Client: Which surface of the target, an MBL fold metallo-hydrolase, does this antibody Fv cover?

Consultant: It covers several strands and their neighbouring loops, a mix of hydrophobic and polar side chains. Every structure here is modelled and every verdict on binding is a prediction, not a measurement.

Client: The target sequence is: MKFKILNIDVQHYKPRNRTIGVIWLANDENIFIDSGLNQMTLRNTFDDIRELTPKEKKAIQEIIKDNLQIIEF

The starting Fv is: VH: EVQLLESGGGLVQPGGSLRLSCAASGFTFSDYSMAWVRQAPGKGLEWVSLLSRDGSKTYYADSVKGRFTISRDNSKNTLFLQMNRLRVEDTAVYFCVRVLRGGGTTFDLWGRGTLVTVSS VL: DIQMTQSPSTLSASVGDRVTMTCRASQTFPFFLAWYQQKPGKAPKLLIYQTNKLQSGIPSRFSGSGSGTEFTLTISSLQPDDVATYYCQQSFSGVTFGLGTKVEIK

A model of the two together, with the target as the first chain:
Amino acid sequence: MKFKILNIDVQHYKPRNRTIGVIWLANDENIFIDSGLNQMTLRNTFDDIRELTPKEKKAIQEIIKDNLQIIEF
Amino acid sequence: EVQLLESGGGLVQPGGSLRLSCAASGFTFSDYSMAWVRQAPGKGLEWVSLLSRDGSKTYYADSVKGRFTISRDNSKNTLFLQMNRLRVEDTAVYFCVRVLRGGGTTFDLWGRGTLVTVSS
Amino acid sequence: DIQMTQSPSTLSASVGDRVTMTCRASQTFPFFLAWYQQKPGKAPKLLIYQTNKLQSGIPSRFSGSGSGTEFTLTISSLQPDDVATYYCQQSFSGVTFGLGTKVEIK
Repeated sequence: MKFKILNIDVQHYKPRNRTIGVIWLANDENIFIDSGLNQMTLRNTFDDIRELTPKEKKAIQEIIKDNLQIIEF
Repeated sequence: EVQLLESGGGLVQPGGSLRLSCAASGFTFSDYSMAWVRQAPGKGLEWVSLLSRDGSKTYYADSVKGRFTISRDNSKNTLFLQMNRLRVEDTAVYFCVRVLRGGGTTFDLWGRGTLVTVSS
Repeated sequence: DIQMTQSPSTLSASVGDRVTMTCRASQTFPFFLAWYQQKPGKAPKLLIYQTNKLQSGIPSRFSGSGSGTEFTLTISSLQPDDVATYYCQQSFSGVTFGLGTKVEIK
């Protein structure tokens, strides 16, 4: 796991159990997260996009647990 | 002093070519992606092109793709925009801009701009 | 291709007023929104990035908020120095600016 995280903007929408957000990385990359669309993608400023590997997803899910903003209706 | 300074603007006929330069100083130029943004007289802002830190990746607005080429020389702290087959609608002030690191393709440093006028 | 619609086109207010302007996107996206200030004859200046993060050197009377398709820029107490045109910018897919909101002192 080789992501250098600068900032985490991730929200958990509790009624639908949906996580949406962006993890901002040091090299002008970001990880876009939308659990409702089953997306956890690495993106850059040139719109290059790839799905995270299973190992990467597992590591990011652990990081998200510690940094979630929980939203309830 | 951290700054960007554009040059190479001027008056050109439709179908002509022009090369813009942007001199960077006061920061480590090779650490930043760079871009060009333009503004037609009395109008809003329009993104033109984006270039990676090492110059290996480019991204162009549809309106300029195939006609404009963005490039850089990191040894000279200089960004370039080669503009070919210019049209009247390319008339604008062209700003050299620096991409904020980790900011999601936002532009935290702007040059003063250089005016390109395409007129017959 | 995400369109950004700014409103109002022109906003007149008195010194000290709380001023709010909006930017609406044609598609939902999280966090990939910035605000710029531009005075006549000058280059734009970054105010807010990532929806709500204040750029270094920008007065704290400027703030941003929003989610989904609607984003706002607020000036808590309008000053004469704030007379300018304000642009929003998305960077979720490509880069698109709004057409601007011109702020005037009445």

Consultant: Numbering is sequential along each chain. Binder residues carry VH or VL, and all others are the target's. Each mutant is compared with the parent, the best design so far.

Client: Does VH Gly103Ser, in CDR-H3, make a better binder?

Consultant: Yes, a better one by prediction, so it becomes the parent. Glycine has no steady contact, serine only grazes target Trp24, and VL Gly94 loses a backbone hydrogen bond to Asp47. The contacts don't explain the gain.

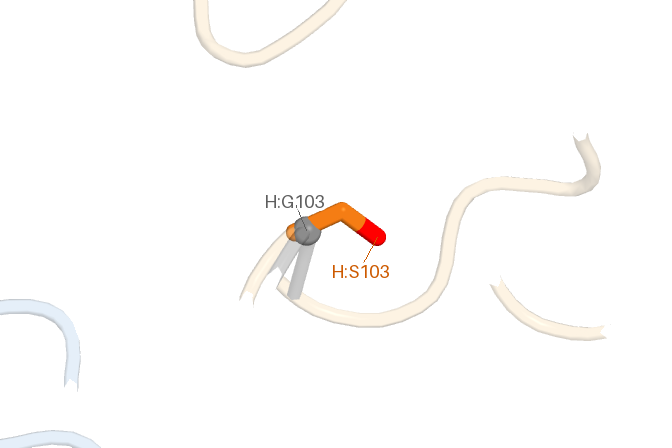
VH Gly103Ser, old residue gray and new orange, with no target residue (blue in other close-ups) near enough to draw. Throughout, dashed lines are the polar contacts of just the one model drawn; the discussion ignores those that don't recur across predictions.

Client: Tell me what VH Arg101Lys does to affinity.

Consultant: It leaves predicted affinity about unchanged, so the parent stays. In CDR-H3, arginine brushes target Leu6 and Asp28, and lysine just Asp28. Both are positive and marginal to the interface.

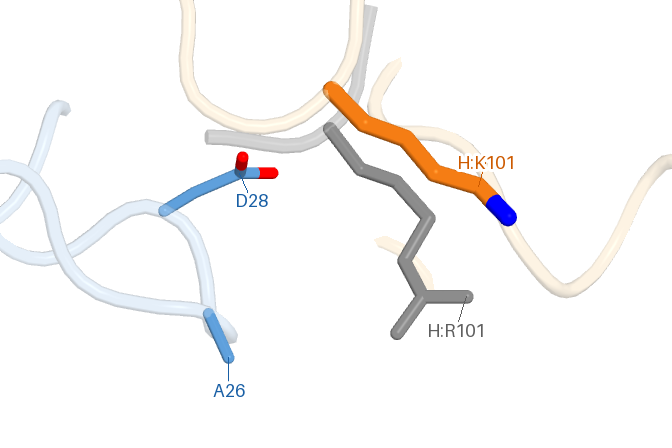
VH Arg101Lys with target Ala26 and Asp28.

Client: Would VH Ser33Arg with VH Arg101Lys bind any differently?

Consultant: Yes, more strongly in the model, and both swaps are kept. Lys101 alone was neutral, which points to VH Arg33 in CDR-H1. Serine hardly reaches target Asp28, whereas arginine packs against it and forms a salt bridge. Nearby, VH Trp47 replaces VH Ser52 and Lys57 against Phe46, VH Lys57 loses its Asp48 salt bridge, and the backbones of VL Ser91 and Gly94 bond to Thr45.

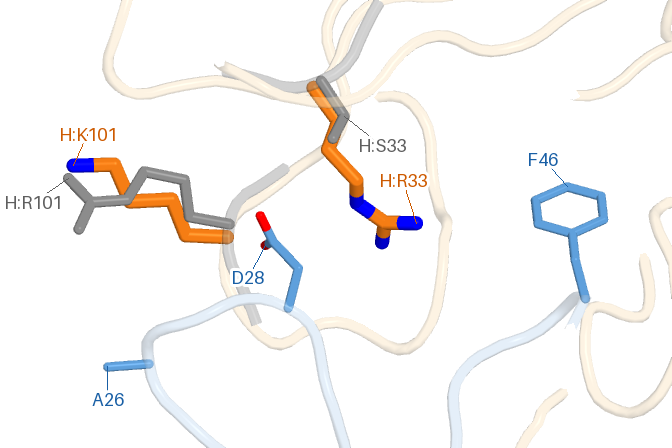
VH Ser33Arg and Arg101Lys with target Ala26, Asp28 and Phe46.

Client: Estimate the effect of VH Gly102Asn with VL Pro30Leu.

Consultant: They likely impair predicted binding. In CDR-H3, asparagine turns glycine's glancing contacts into packing on target Leu6 and hydrogen bonds to Asp28. In CDR-L1, leucine keeps Ile20 but trades target Phe32 for Gln11. Bonds from VH Arg53 to Ala26 and VL Ser91 to Thr45 disappear, and neither swap can be singled out.

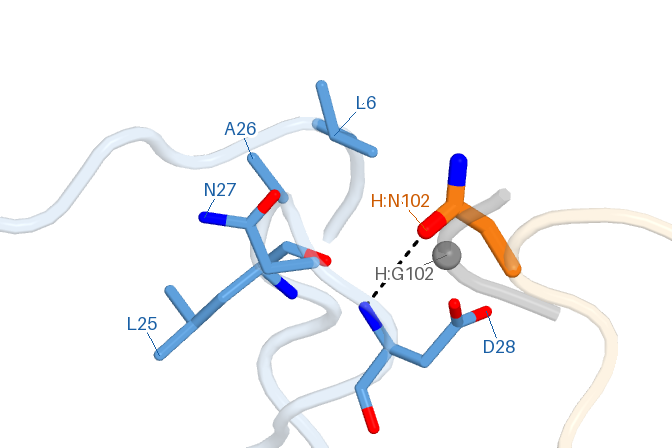
VH Gly102Asn with target Leu6, Ala26 and Asp28.

Client: Claim: a mutant with VL Phe29Ile, Pro30Val and Phe32Tyr binds about as well as the parent. True or false?

Consultant: False; it is predicted to bind better, and all three CDR-L1 swaps are kept. Position 29 has no steady contact either way. Valine keeps target Phe32 and exchanges Ile20 for Gly21 and Val22. Tyrosine preserves the ring's packing on Val22, Trp24 and Asn30 and adds hydrogen bonds to Asn30 and Arg43. Its hydroxyl plausibly helps, though the credit belongs to the trio.

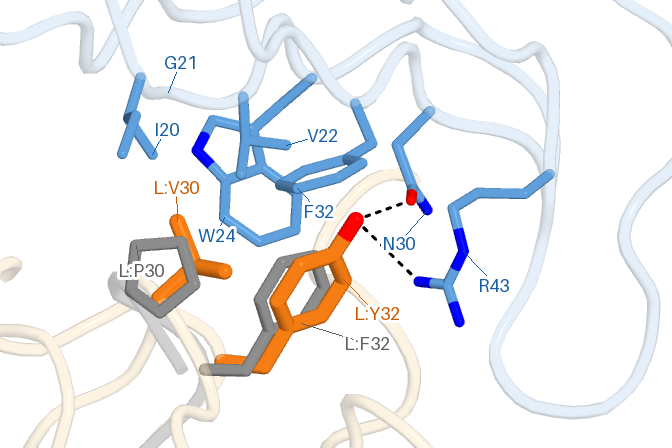
VL Phe32Tyr and Pro30Val with target Val22, Trp24, Asn30, Phe32 and Arg43.

Client: Is VH Tyr59Lys a better binder than this parent?

Consultant: No, it is predicted to be far poorer. This CDR-H2 tyrosine lies against target Phe46 and Asp47 and hydrogen-bonds to Asp47. Lysine makes a salt bridge to Asp47 and a bond to the Thr45 backbone, but leaves Phe46. VH Trp47 also loses Phe46, and VL Ser91 and Gly94 release Thr45. Charge apparently cannot replace the ring.

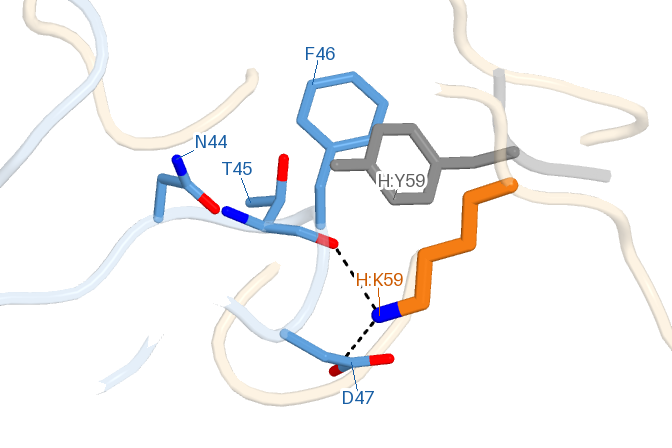
VH Tyr59Lys with target Thr45, Phe46 and Asp47.

Client: What do VH Arg33Tyr and VL Tyr32Gln do to affinity?

Consultant: They lower predicted affinity sharply. VH Tyr33 still rests on target Asp28 but cannot form the salt bridge. VL Gln32 keeps Trp24 and a bond to Asn30 while losing Val22 and Arg43. Either loss could matter.

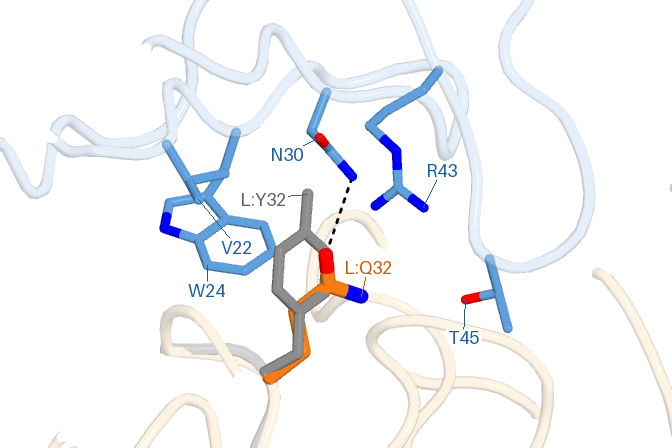
VL Tyr32Gln with target Val22, Trp24, Asn30 and Arg43.

Client: Would VL Phe31Met change binding?

Consultant: Yes, the model has it binding more weakly. The CDR-L1 phenylalanine spans target Asp9, Gln11 and Gly21, while methionine holds only Asp9. A broad, flat ring probably covers these strands better than a flexible chain.

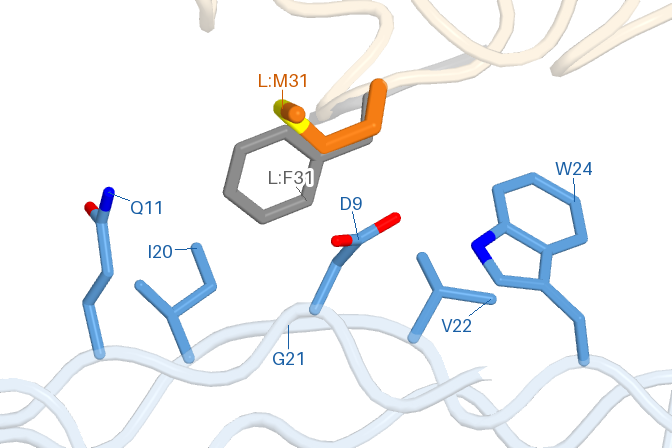
VL Phe31Met with target Asp9, Gln11 and Gly21.

Client: Does VH Ser103Asn improve, impair or maintain binding?

Consultant: It likely impairs predicted binding. Both residues just skim target Trp24, so the contacts offer no reason. Serine fares better than both glycine and asparagine, perhaps through its effect on the loop's shape.

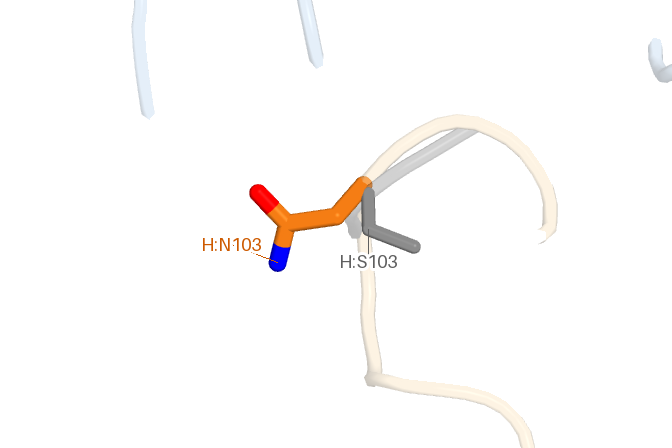
VH Ser103Asn, with no target residue close enough to draw.

Client: Claim: VL Gly94Pro and the parent bind about equally. True or false?

Consultant: False; the mutant's predicted binding is far worse. In CDR-L3, glycine makes a backbone-to-backbone hydrogen bond with target Thr45, while proline makes no steady contact. VL Ser91 and VH Thr105 lose their Thr45 bonds too, though VH Arg33 gains one. Proline lacks an amide hydrogen and restricts the backbone, either of which could upset this network.

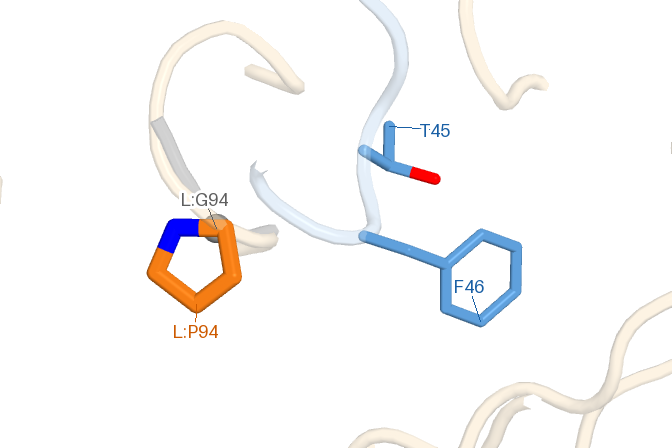
VL Gly94Pro with target Thr45 and Phe46.

Client: Is the mutant with VH Leu50His, VL Phe92Leu and VL Gly94Leu a better binder?

Consultant: No, it is predicted to be much poorer. In the parent, these positions engage target Phe46, Arg43 and Thr45 respectively. The mutant has no reliably modelled placement, so its contacts are unknown and blame can't be assigned.

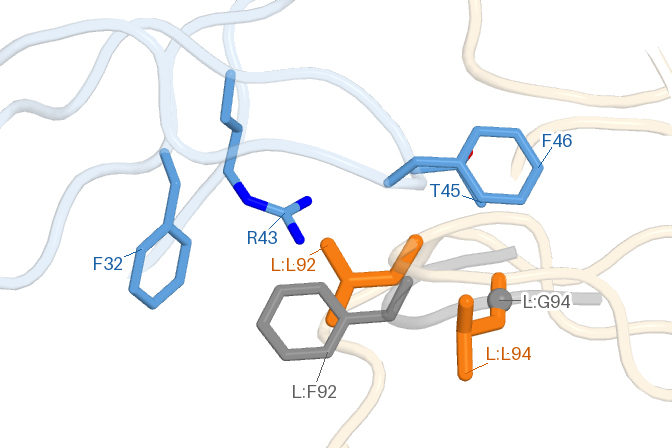
VL Phe92Leu and Gly94Leu, laid onto the parent's pose, with target Phe32, Arg43, Thr45 and Phe46.

Client: Tell me what VH Leu50Tyr does to affinity on its own.

Consultant: It lowers the computed affinity. Both side chains sit against target Phe46 from CDR-H2, so the contacts leave the drop unexplained. Tyrosine may be too bulky or polar for the spot.

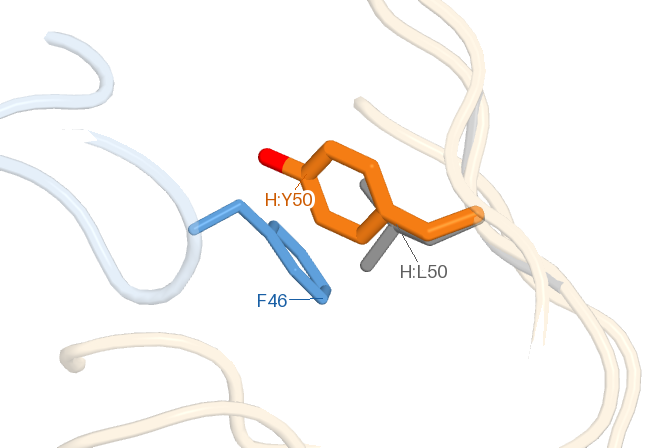
VH Leu50Tyr with target Phe46.

Client: Would VH Thr105Arg with VL Ser93Lys bind any differently?

Consultant: Yes, far more weakly by prediction. In CDR-H3, threonine hydrogen-bonds to target Thr45; arginine packs there, bonds to its backbone and forms a salt bridge with Asp47. VL position 93 stays peripheral, shifting from Thr45 to Asp47. However, VH Trp47 loses Phe46, VL Tyr32 loses its Arg43 bond and VL Ser91 loses Thr45. The two long, positive side chains may together displace a good fit.

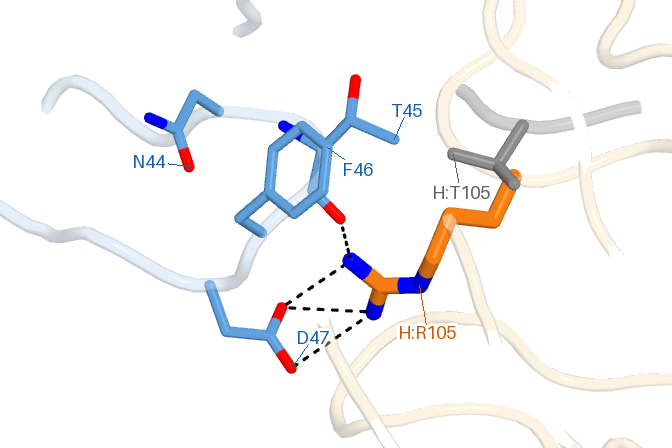
VH Thr105Arg with target Thr45, Phe46 and Asp47.

Client: Estimate the effect of VH Tyr59Trp with VL Phe92Tyr.

Consultant: They likely impair modelled binding. Tryptophan keeps target Phe46 but gives up both packing and hydrogen bonding with Asp47. In CDR-L3, tyrosine repeats phenylalanine's packing and backbone bond with Arg43. The visible loss is at VH 59, though neither swap is tested alone.

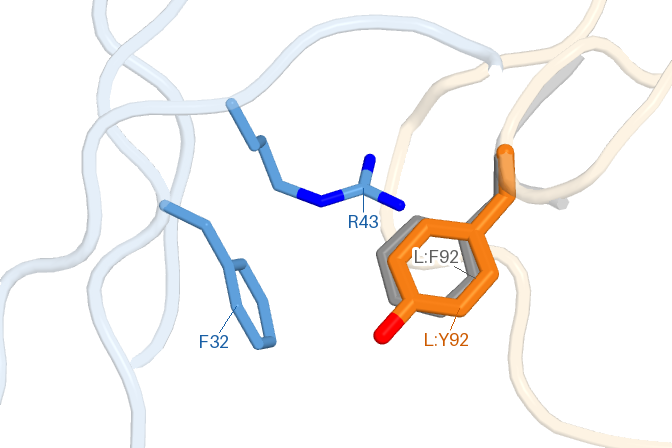
VL Phe92Tyr with target Phe32 and Arg43.

Client: Claim: VH Arg33Phe, VH Thr105Val and VL Gly94Asn together leave binding about equal. True or false?

Consultant: False; predicted binding is much worse. Phenylalanine packs against target Asp28 and Thr45 without the salt bridge. Valine meets Thr45 and Phe46 but lacks threonine's hydroxyl, and asparagine merely brushes Phe46. All three Thr45 hydrogen bonds vanish, including VL Ser91's. Extra hydrophobic contact seems a poor trade for these polar links.

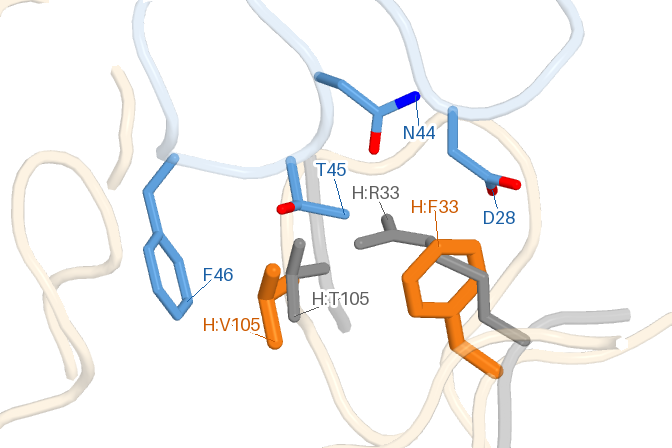
VH Arg33Phe and Thr105Val with target Asp28, Thr45 and Phe46.

Client: Is VH Tyr59Arg a better binder than the parent?

Consultant: No, it is predicted to be far poorer. Like lysine, arginine pairs with target Asp47 and bonds to the Thr45 backbone, but drops tyrosine's packing on Phe46. VH Trp47 again loses Phe46, and VL Ser91 loses Thr45. This position seems to need a ring more than a charge.

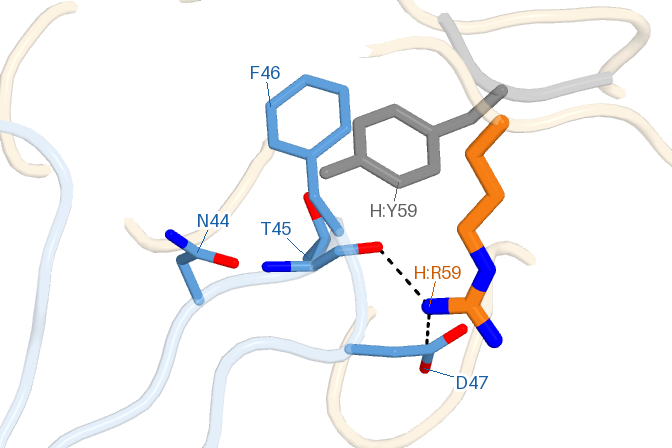
VH Tyr59Arg with target Thr45, Phe46 and Asp47.

Client: Which design is best overall?

Consultant: The one carrying VH Ser33Arg, Arg101Lys and Gly103Ser with VL Phe29Ile, Pro30Val and Phe32Tyr. It is predicted to bind far better than the start, with a confidently modelled interface.

Its sequence is: VH: EVQLLESGGGLVQPGGSLRLSCAASGFTFSDYRMAWVRQAPGKGLEWVSLLSRDGSKTYYADSVKGRFTISRDNSKNTLFLQMNRLRVEDTAVYFCVRVLKGSGTTFDLWGRGTLVTVSS VL: DIQMTQSPSTLSASVGDRVTMTCRASQTIVFYLAWYQQKPGKAPKLLIYQTNKLQSGIPSRFSGSGSGTEFTLTISSLQPDDVATYYCQQSFSGVTFGLGTKVEIK

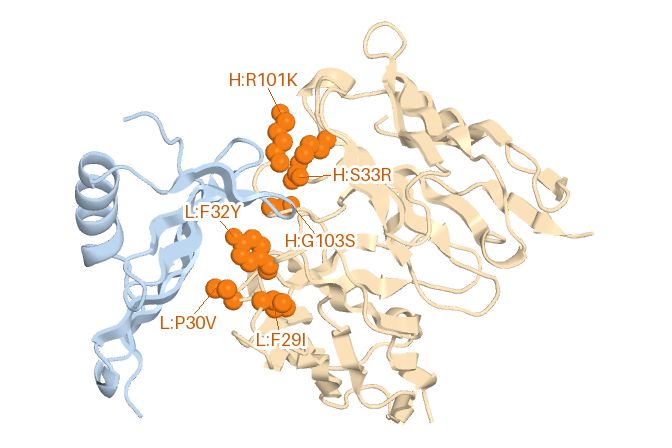
The final complex, target pale blue and binder pale orange, with side chains that differ from the start as orange spheres.

Client: So what does this target want from a binder?

Consultant: At target Asp28, the predictions favor positive charge, with arginine at VH 33 joining VH Arg53. Around Phe46 they favor VH Trp47, leucine at VH 50, and tyrosine at VH 59, which also bonds to Asp47. Thr45 takes hydrogen bonds from VH Thr105 and the backbones of VL Ser91 and Gly94, while VL Phe92 holds Arg43.

Across the strands, they favor VL Val30 and Phe31 for packing, and VL Tyr32 to cover Val22 and Trp24 while bonding to Asn30 and Arg43. Serine is preferred at VH 103, for unclear reasons.

They argue against lysine or arginine at VH 59, tyrosine at VH 50, methionine at VL 31 and proline at VL 94. Every mutant that gains a salt bridge to Asp47 also disturbs the contacts around Thr45 and Phe46, and is predicted to bind far worse.